Side-chain replacements in a nanobody against a molybdopterin synthase sulfur carrier subunit

The target, a molybdopterin synthase sulfur carrier subunit from unclassified Euryarchaeota, had the sequence: MRVTVRLMGPYKRAAGIDGDVALDVREPTLGGVLEALAERFPEAGRKLRRSRGKIDPAVWVVLNDAVLRGATPAHAVKDGDRIAFVPIVGGGLR

The starting nanobody had the sequence: QVQLQESGGGLVQAGGSLRLSCAASEHTSGINVIGWFRQAPGKEREFVAAILLFFDFTYYADSVKGRFTISRDNAKRTQYLQMSSLKPEDTAVYYCAAARSSGDFLSAGSVDYWGQGTQVTVSS

Backbone model:
């Protein structure tokens, strides 16, 4: 199945992309999306995940423009979904 | 200190549209997230929509996705909430909100600056 992923900030830089990326995902879950992302962009995938495959708690998941409270790797995704991995932004550096 | 001033609230029929505005003071340095919350009578203040300013990225509560659009005009230091397909359940006081960190902007406890609120009433 196919999804669109948006990376931002340090994850975008680690992947070296400009814009959204389409991924072919085997397992229809956020975990499957992260695995596909890590296969294509290893450094970005590493930064988005904690040990044991968990999502970095400093990252919000936005699914089809809606924030996903309590996102886990088991959360279901479907063909054509749009996922953004949004980093927490602190004050003072702009 | 950031000061926020809402306008544009009012009475509207179900299915109708309304645009809210929020003007910020001239000095908004250190603010990284702006957005809207709402509070219905007897309920807690809940997240509606936000913009992450550094990324120019918008996100929404699931209950308003597809019906509400948040935007901004940087030259006027103003953000807007365009509300469409309004339902009686959207009746609430709408608050403009700003924060220095995007960390937990999904809850009212994470907001650093509030507006005074503007009433939106949707009649059936």

The site comprised a largely hydrophobic strand surface (Met8, Trp60, Val62, Ala84, Val86), a loop from Asp65 to Arg69, and the glycine-rich tail around Val89. The binder's CDR2 covered the strands, its framework met the loop, and CDR3 reached Trp60, the loop and the tail. Residues were numbered sequentially, without an antibody scheme. All structures and binding outcomes were computed, and none was measured. Each round was compared with the parent, the best design up to that point.

Introduced into the binder in round 1, phenylalanine 55 to leucine, tyrosine 59 to methionine and serine 101 to glycine gave a greatly improved predicted affinity. In CDR2, Leu55 kept target Met8 but released Gly9, Pro87 and Val89, while Met59 covered Trp60, Val62 and Val67 as tyrosine had. In CDR3, Gly101 gave up serine's hydrogen bond to the target Val89 backbone, which bonded to binder Gly103 instead. Binder Phe47 and Leu52 gained target Val67 and Trp60, respectively, and Phe57 left Arg6. Smaller side chains may have let the surfaces settle together, although no replacement could be credited alone. This design became the parent.

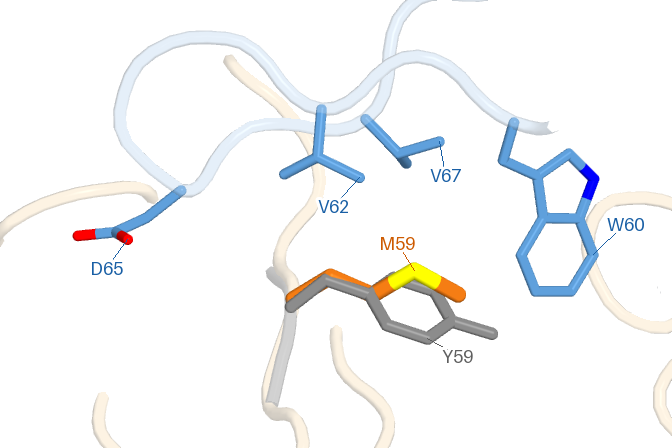
Tyrosine 59 to methionine beside target Trp60, Val62 and Val67, with the old side chain gray, the new one orange and target residues blue. Here and below, any dashes link polar atoms that lie close in one sampled model; the text goes by what most predictions agree on, which may be fewer bonds.

Round 2 concerned serine 102 to arginine and glycine 103 to phenylalanine, and predicted binding suffered. Ser102 had rested on target Trp60 and hydrogen-bonded to the Val89 backbone, whereas Arg102 met only Gly90. Phe103 lost glycine's backbone bond to Val89 and merely grazed the tail. The added bulk probably disrupted the close backbone pairing, and the parent was retained.

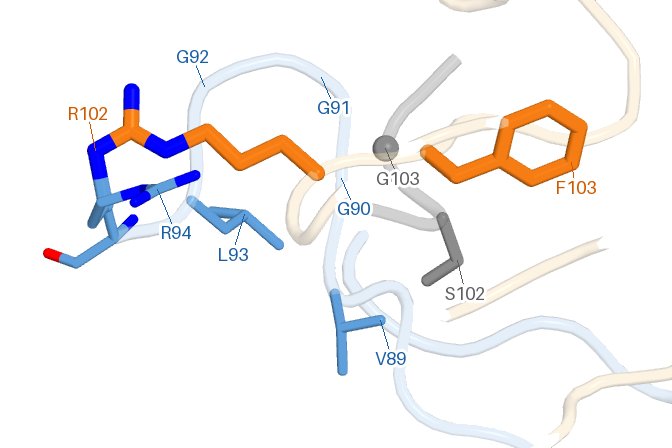
Serine 102 to arginine and glycine 103 to phenylalanine near target Val89 to Arg94, with the old binder superposed on the new pose.

As a result of asparagine 32 to tyrosine and serine 102 to phenylalanine in round 3, much predicted affinity was lost. In CDR1, Asn32 had brushed target Gly92 and Leu93, but Tyr32 found no lasting contact. Phe102 lay against Val89 and Gly90 without serine's hydrogen bonds, and binder residues 52 and 102 both left target Trp60. The new packing apparently did not compensate, and neither replacement was kept.

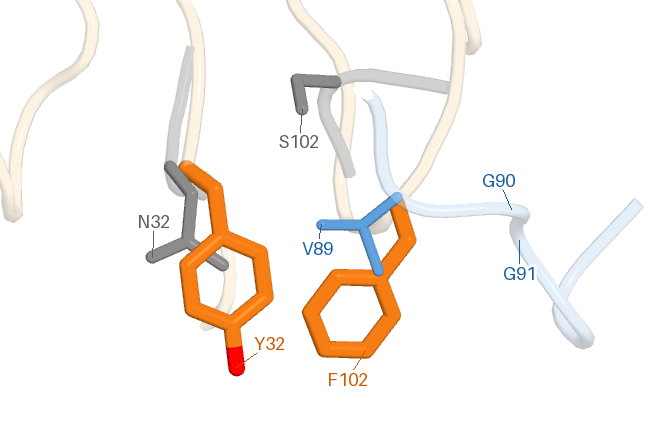
Serine 102 to phenylalanine and asparagine 32 to tyrosine near target Val89 to Gly91, with the old binder superposed on the new pose.

Round 4 modified the binder through leucine 55 to lysine, serine 102 to valine and leucine 106 to glutamate, and its predicted affinity fell sharply. No reliable complex was obtained, so the new contacts were unknown. In the parent, which was retained, Leu55 covered target Met8, and Leu106 in CDR3 covered Trp60, Val67 and Arg69. Charges on these mostly nonpolar patches were plausibly costly, as was removing the Ser102 hydroxyl.

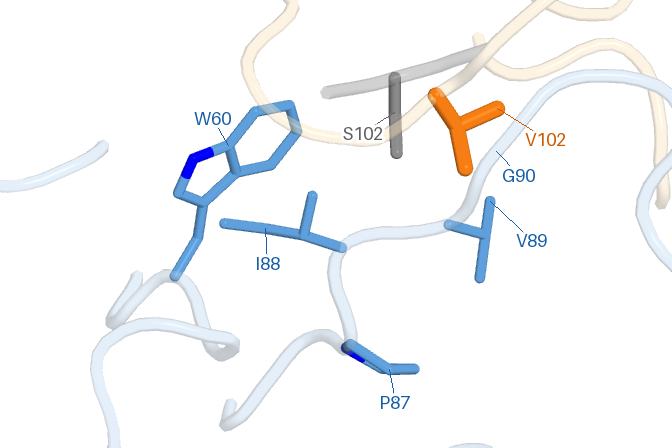
Serine 102 to valine near target Trp60 and Val89, with the variant superposed on the earlier pose.

Introduced in round 5, asparagine 32 to leucine and glycine 101 to methionine compromised the predicted affinity. Leu32 made firmer contact with target Leu93 than asparagine had, but Met101, like glycine, only skimmed Val89 to Gly91. Binder Gly103 lost its backbone bond to target Val89, which may have outweighed the hydrophobic gain. The pair was discarded.

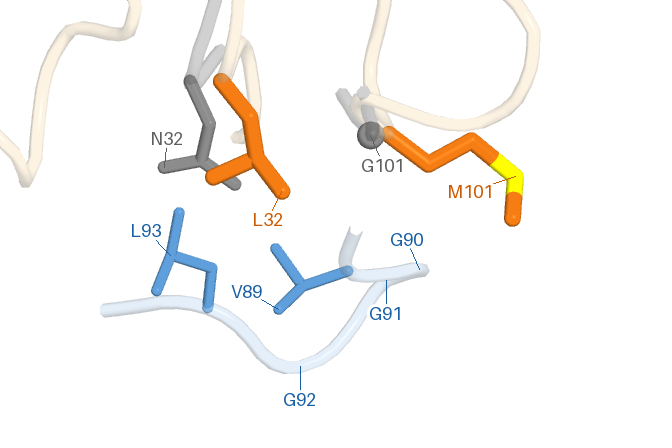
Asparagine 32 to leucine and glycine 101 to methionine near target Val89 to Leu93.

With leucine 55 to arginine and leucine 106 to glycine in round 6, predicted binding suffered severely. The binder could not be placed with confidence. Arginine put a charge where leucine had met target Met8, and glycine removed the side chain that had covered Trp60, Val67 and Arg69. Either could have been responsible, and the parent stood.

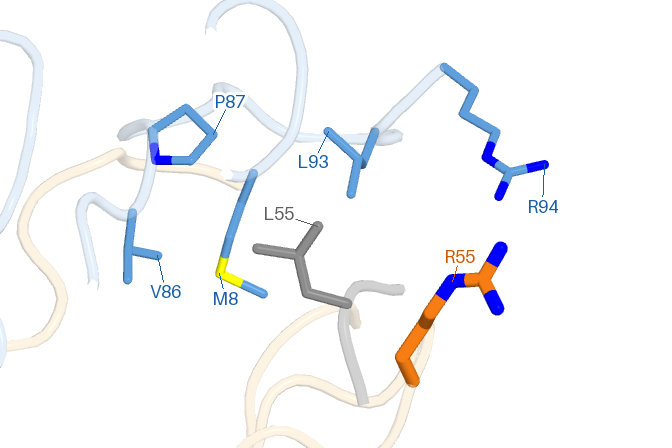
Leucine 55 to arginine near target Met8, Val86 and Pro87, with the variant superposed on the earlier pose.

As a result of asparagine 32 to isoleucine, arginine 100 to asparagine and serine 102 to tryptophan in round 7, some predicted affinity was lost. Residues 32 and 100 remained marginal to the target's tail. Trp102 lay against target Trp60 and Ile88 and hydrogen-bonded to the Pro87 backbone, but serine's bonds to Val89 disappeared and binder Leu52 left Trp60. The indole seemed to displace useful contacts while making its own, and the parent was unchanged.

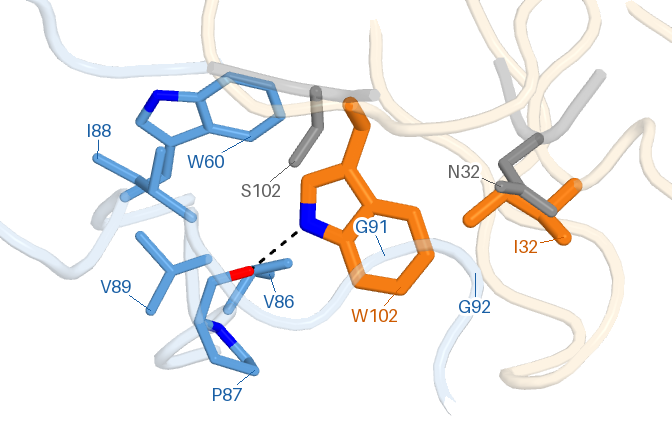
Serine 102 to tryptophan and asparagine 32 to isoleucine near target Trp60, Pro87, Ile88 and Val89.

Round 8 modified CDR2 through phenylalanine 54 to isoleucine and methionine 59 to tyrosine, and predicted affinity fell steeply. No dependable pose emerged. Phe54 had lain against target Leu93, and Met59 across Trp60, Val62 and Val67. Flexible methionine may have fitted that patch better than a rigid ring, although tyrosine had occupied it in the starting design and the effect of Ile54 could not be separated. Both replacements were dropped.

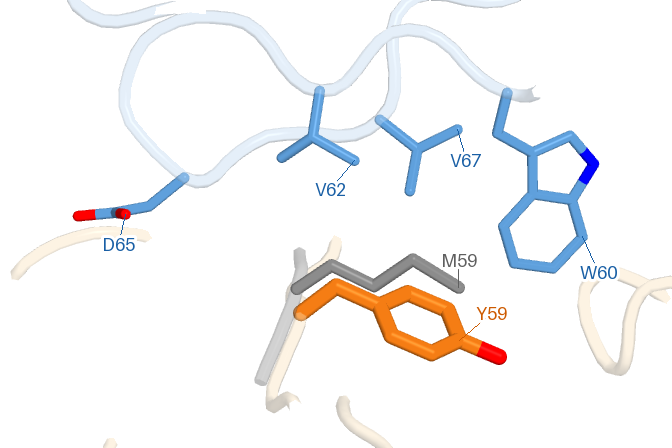
Methionine 59 to tyrosine beside target Trp60, Val62, Asp65 and Val67.

Introduced in round 9, phenylalanine 54 to arginine and serine 110 to asparagine gave an improved predicted affinity. Arg54 gave up target Leu93 and only brushed Gly92, while CDR3 residue 110 had no stable contact before or after. Elsewhere, the binder's hydrogen bonds shifted: Ser102 and Gly103 lost bonds to target Val89, Gly101 paired with the backbones of Gly90 and Gly91, and Asp104 bonded to Trp60. The benefit therefore appeared indirect, perhaps from a reseating of CDR3 against the tail. This design became the parent.

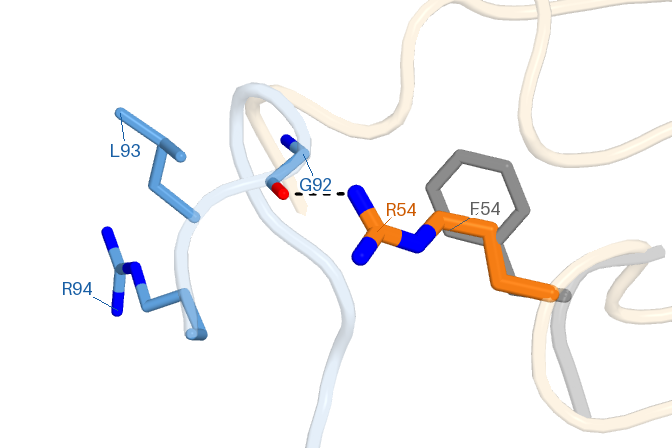
Phenylalanine 54 to arginine near target Gly92, Leu93 and Arg94.

Round 10 concerned serine 102 to arginine and serine 107 to aspartate, both in CDR3, and predicted binding improved. Old and new residues alike made only glancing contacts, 102 with the target's tail and 107 with Arg69. Aspartate may have complemented that arginine's charge, but no salt bridge was seen and the contacts did not explain the gain. Unlike in round 2, Arg102 came without Phe103 and replaced a serine that had already lost its bonding to Val89. Both replacements were carried forward.

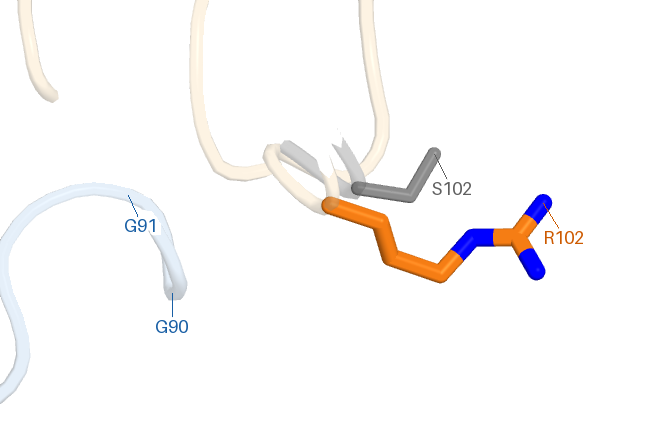
Serine 102 to arginine near target Gly90 and Gly91.

As a result of leucine 55 to tyrosine and phenylalanine 57 to tyrosine in round 11, a large share of predicted affinity was lost. Tyr55 kept target Met8 and exchanged Gly92 for Pro87, while Tyr57 covered Met8, Val62, Ala84 and Val86 just as phenylalanine had. Binder Arg54 lost its contact with target Leu93. These modest shifts hardly explained the decline, although burying hydroxyls on a nonpolar surface may have contributed. The parent was retained.

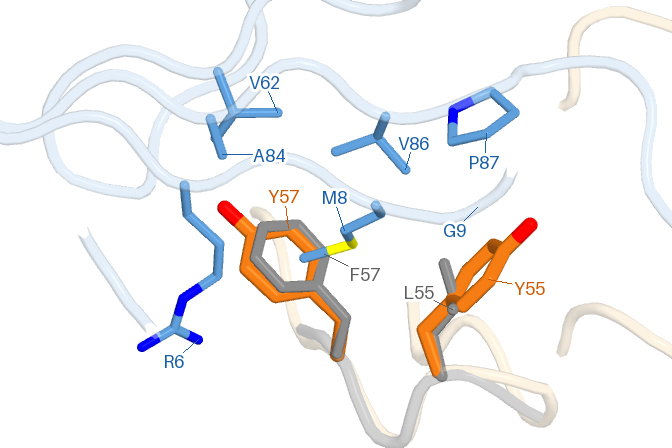
Phenylalanine 57 and leucine 55, each to tyrosine, near target Met8, Val62, Ala84, Val86 and Pro87.

Round 12 modified the binder through arginine 54 to tyrosine, aspartate 104 to glutamate and leucine 106 to valine, and its predicted affinity fell markedly. Tyr54 kept target Leu93, exchanged Gly92 for Val89 and hydrogen-bonded to the Pro87 backbone. Glu104 still touched Trp60 but lost aspartate's hydrogen bond to it and the contact with Ile88. The shorter Val106 kept Val67 and the backbone bond to Arg69 but no longer reached Trp60. A looser hold on Trp60 probably outweighed the new contacts, and the variant was set aside.

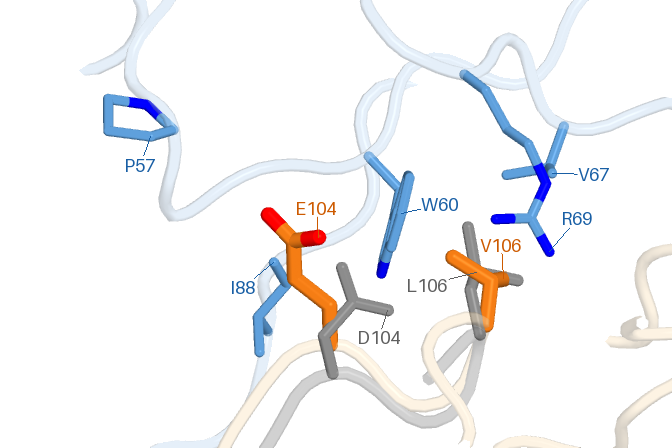
Leucine 106 to valine and aspartate 104 to glutamate near target Trp60, Val67, Arg69 and Ile88.

Introduced in round 13, leucine 52 to arginine and leucine 106 to alanine severely compromised the predicted affinity. Arg52 stayed on target Trp60 and added a hydrogen bond to the Pro87 backbone. Ala106 held on to Arg69 but lost Trp60 and Val67. As in round 12, an added polar bond apparently could not offset reduced hydrophobic cover, and the parent stood.

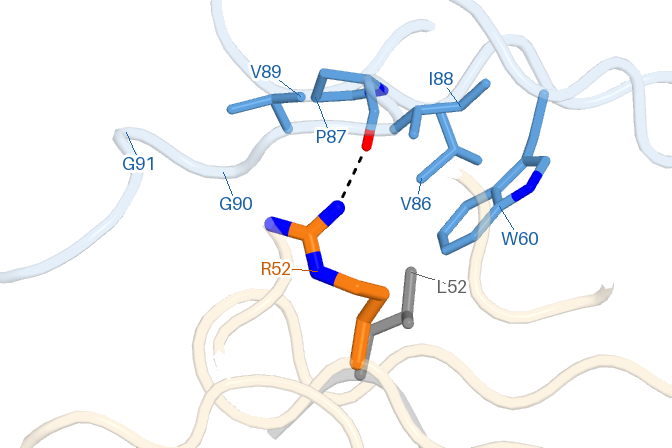
Leucine 52 to arginine near target Trp60, Val86 and Pro87.

With methionine 59 to tyrosine, glycine 101 to serine and glycine 109 to aspartate in round 14, predicted binding suffered heavily. The complex could not be modelled reliably. Two replacements restored starting residues, one over target Trp60, Val62 and Val67 and the other where glycine had paired with the Gly90 backbone. Gly109 had made no regular contact, although removing either glycine could have constrained CDR3. None was adopted.

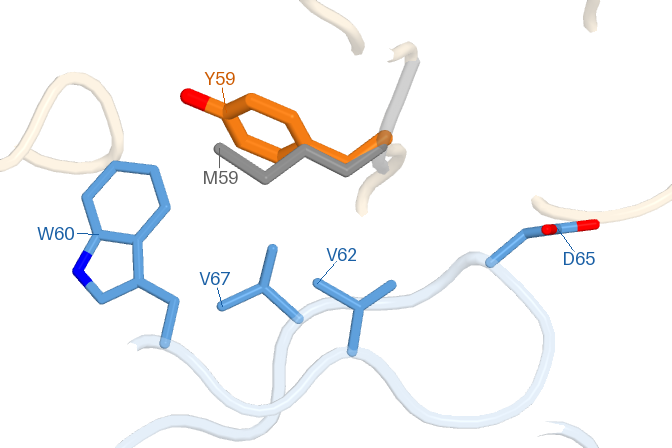
Methionine 59 to tyrosine beside target Trp60, Val62, Asp65 and Val67.

As a result of leucine 52 to tyrosine, phenylalanine 57 to serine and leucine 106 to serine in round 15, much predicted affinity was lost. No trustworthy pose remained. The serines removed large nonpolar groups that had covered target Met8, Val62, Ala84 and Val86 on one side and Trp60 and Val67 on the other. That probably sufficed, leaving the effect of Tyr52 at leucine's Trp60 contact unknown. The parent was kept.

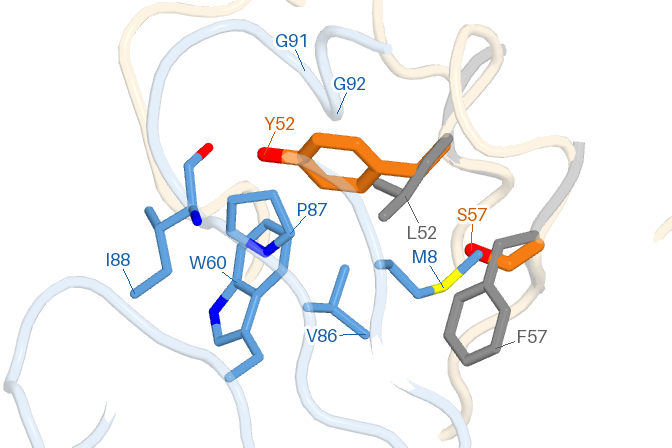
Phenylalanine 57 to serine and leucine 52 to tyrosine near target Met8, Trp60 and Val86, with the variant superposed on the earlier pose.

Round 16 modified the binder through methionine 59 to histidine and glycine 103 to tryptophan, and its predicted affinity fell sharply. The binding position was again uncertain. Histidine was a more polar, rigid substitute over target Trp60, Val62 and Val67, and tryptophan may have crowded CDR3 where glycine had just grazed Ile88. Neither was retained.

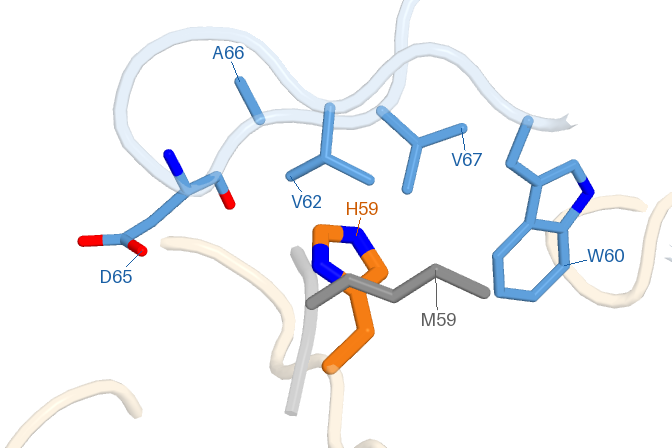
Methionine 59 to histidine beside target Trp60, Val62 and Val67.

Introduced in round 17, phenylalanine 57 to tryptophan, aspartate 104 to glycine and leucine 106 to arginine greatly compromised the predicted affinity. No credible complex resulted. Tryptophan may have been too large for phenylalanine's place among target Met8, Val62, Ala84 and Val86. Glycine removed the side chain bonded to Trp60, and arginine introduced a like charge near target Arg69. The parent stood.

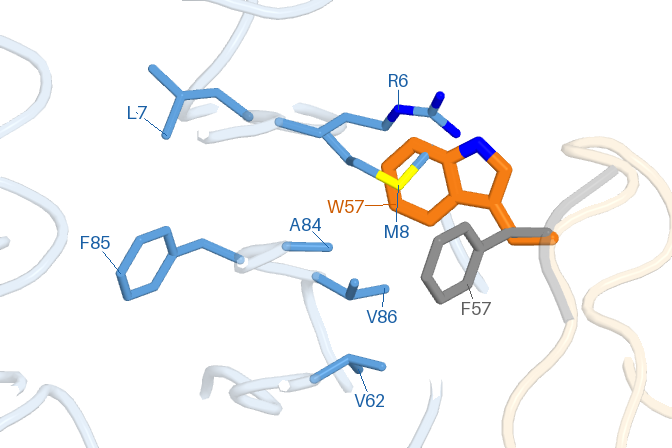
Phenylalanine 57 to tryptophan near target Met8, Val62, Ala84 and Val86, with the variant superposed on the earlier pose.

The best design came from round 10, with a confidently modelled interface and far better predicted binding than the start. It carried Arg54, Leu55, Met59, Gly101, Arg102, Asp107 and Asn110, in the sequence: QVQLQESGGGLVQAGGSLRLSCAASEHTSGINVIGWFRQAPGKEREFVAAILLRLDFTMYADSVKGRFTISRDNAKRTQYLQMSSLKPEDTAVYYCAAARGRGDFLDAGNVDYWGQGTQVTVSS

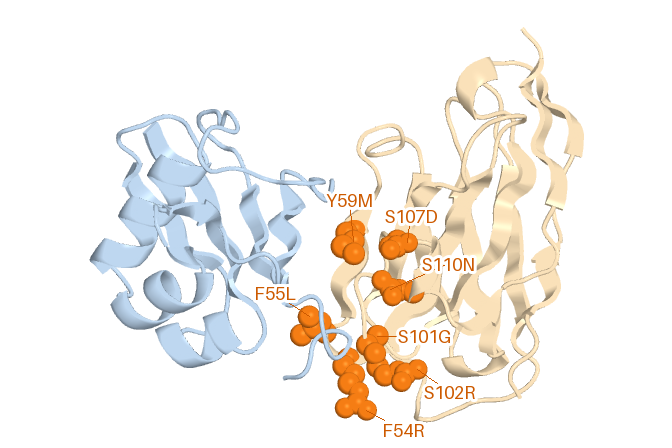
The final complex, with the target pale blue, the binder pale orange and side chains differing from the start as orange spheres.

Because replacements were always combined, individual preferences remained inferences. The predictions favored a nonpolar core of binder side chains: Leu55 on target Met8, Phe57 across Met8, Val62, Ala84 and Val86, and Leu52, Met59, Phe105 and Leu106 around Trp60. Binder Phe47, Met59 and Leu106 also covered target Val67. The favored polar contacts were the short carboxylate of Asp104 to target Trp60, and backbone bonds from binder Tyr60 to Asp65 and Val67, Leu106 to Arg69, and Gly101 to Gly90. Charged residues were accommodated at peripheral binder positions 54, 102 and 107.

The predictions disfavored variants with charges or hydroxyls in the core, rings at binder position 59, shorter or charged residues at 106, or bulk in place of Gly101 and Gly103. Extra hydrogen bonds to the target's tail did not rescue designs that had lost packing on Trp60.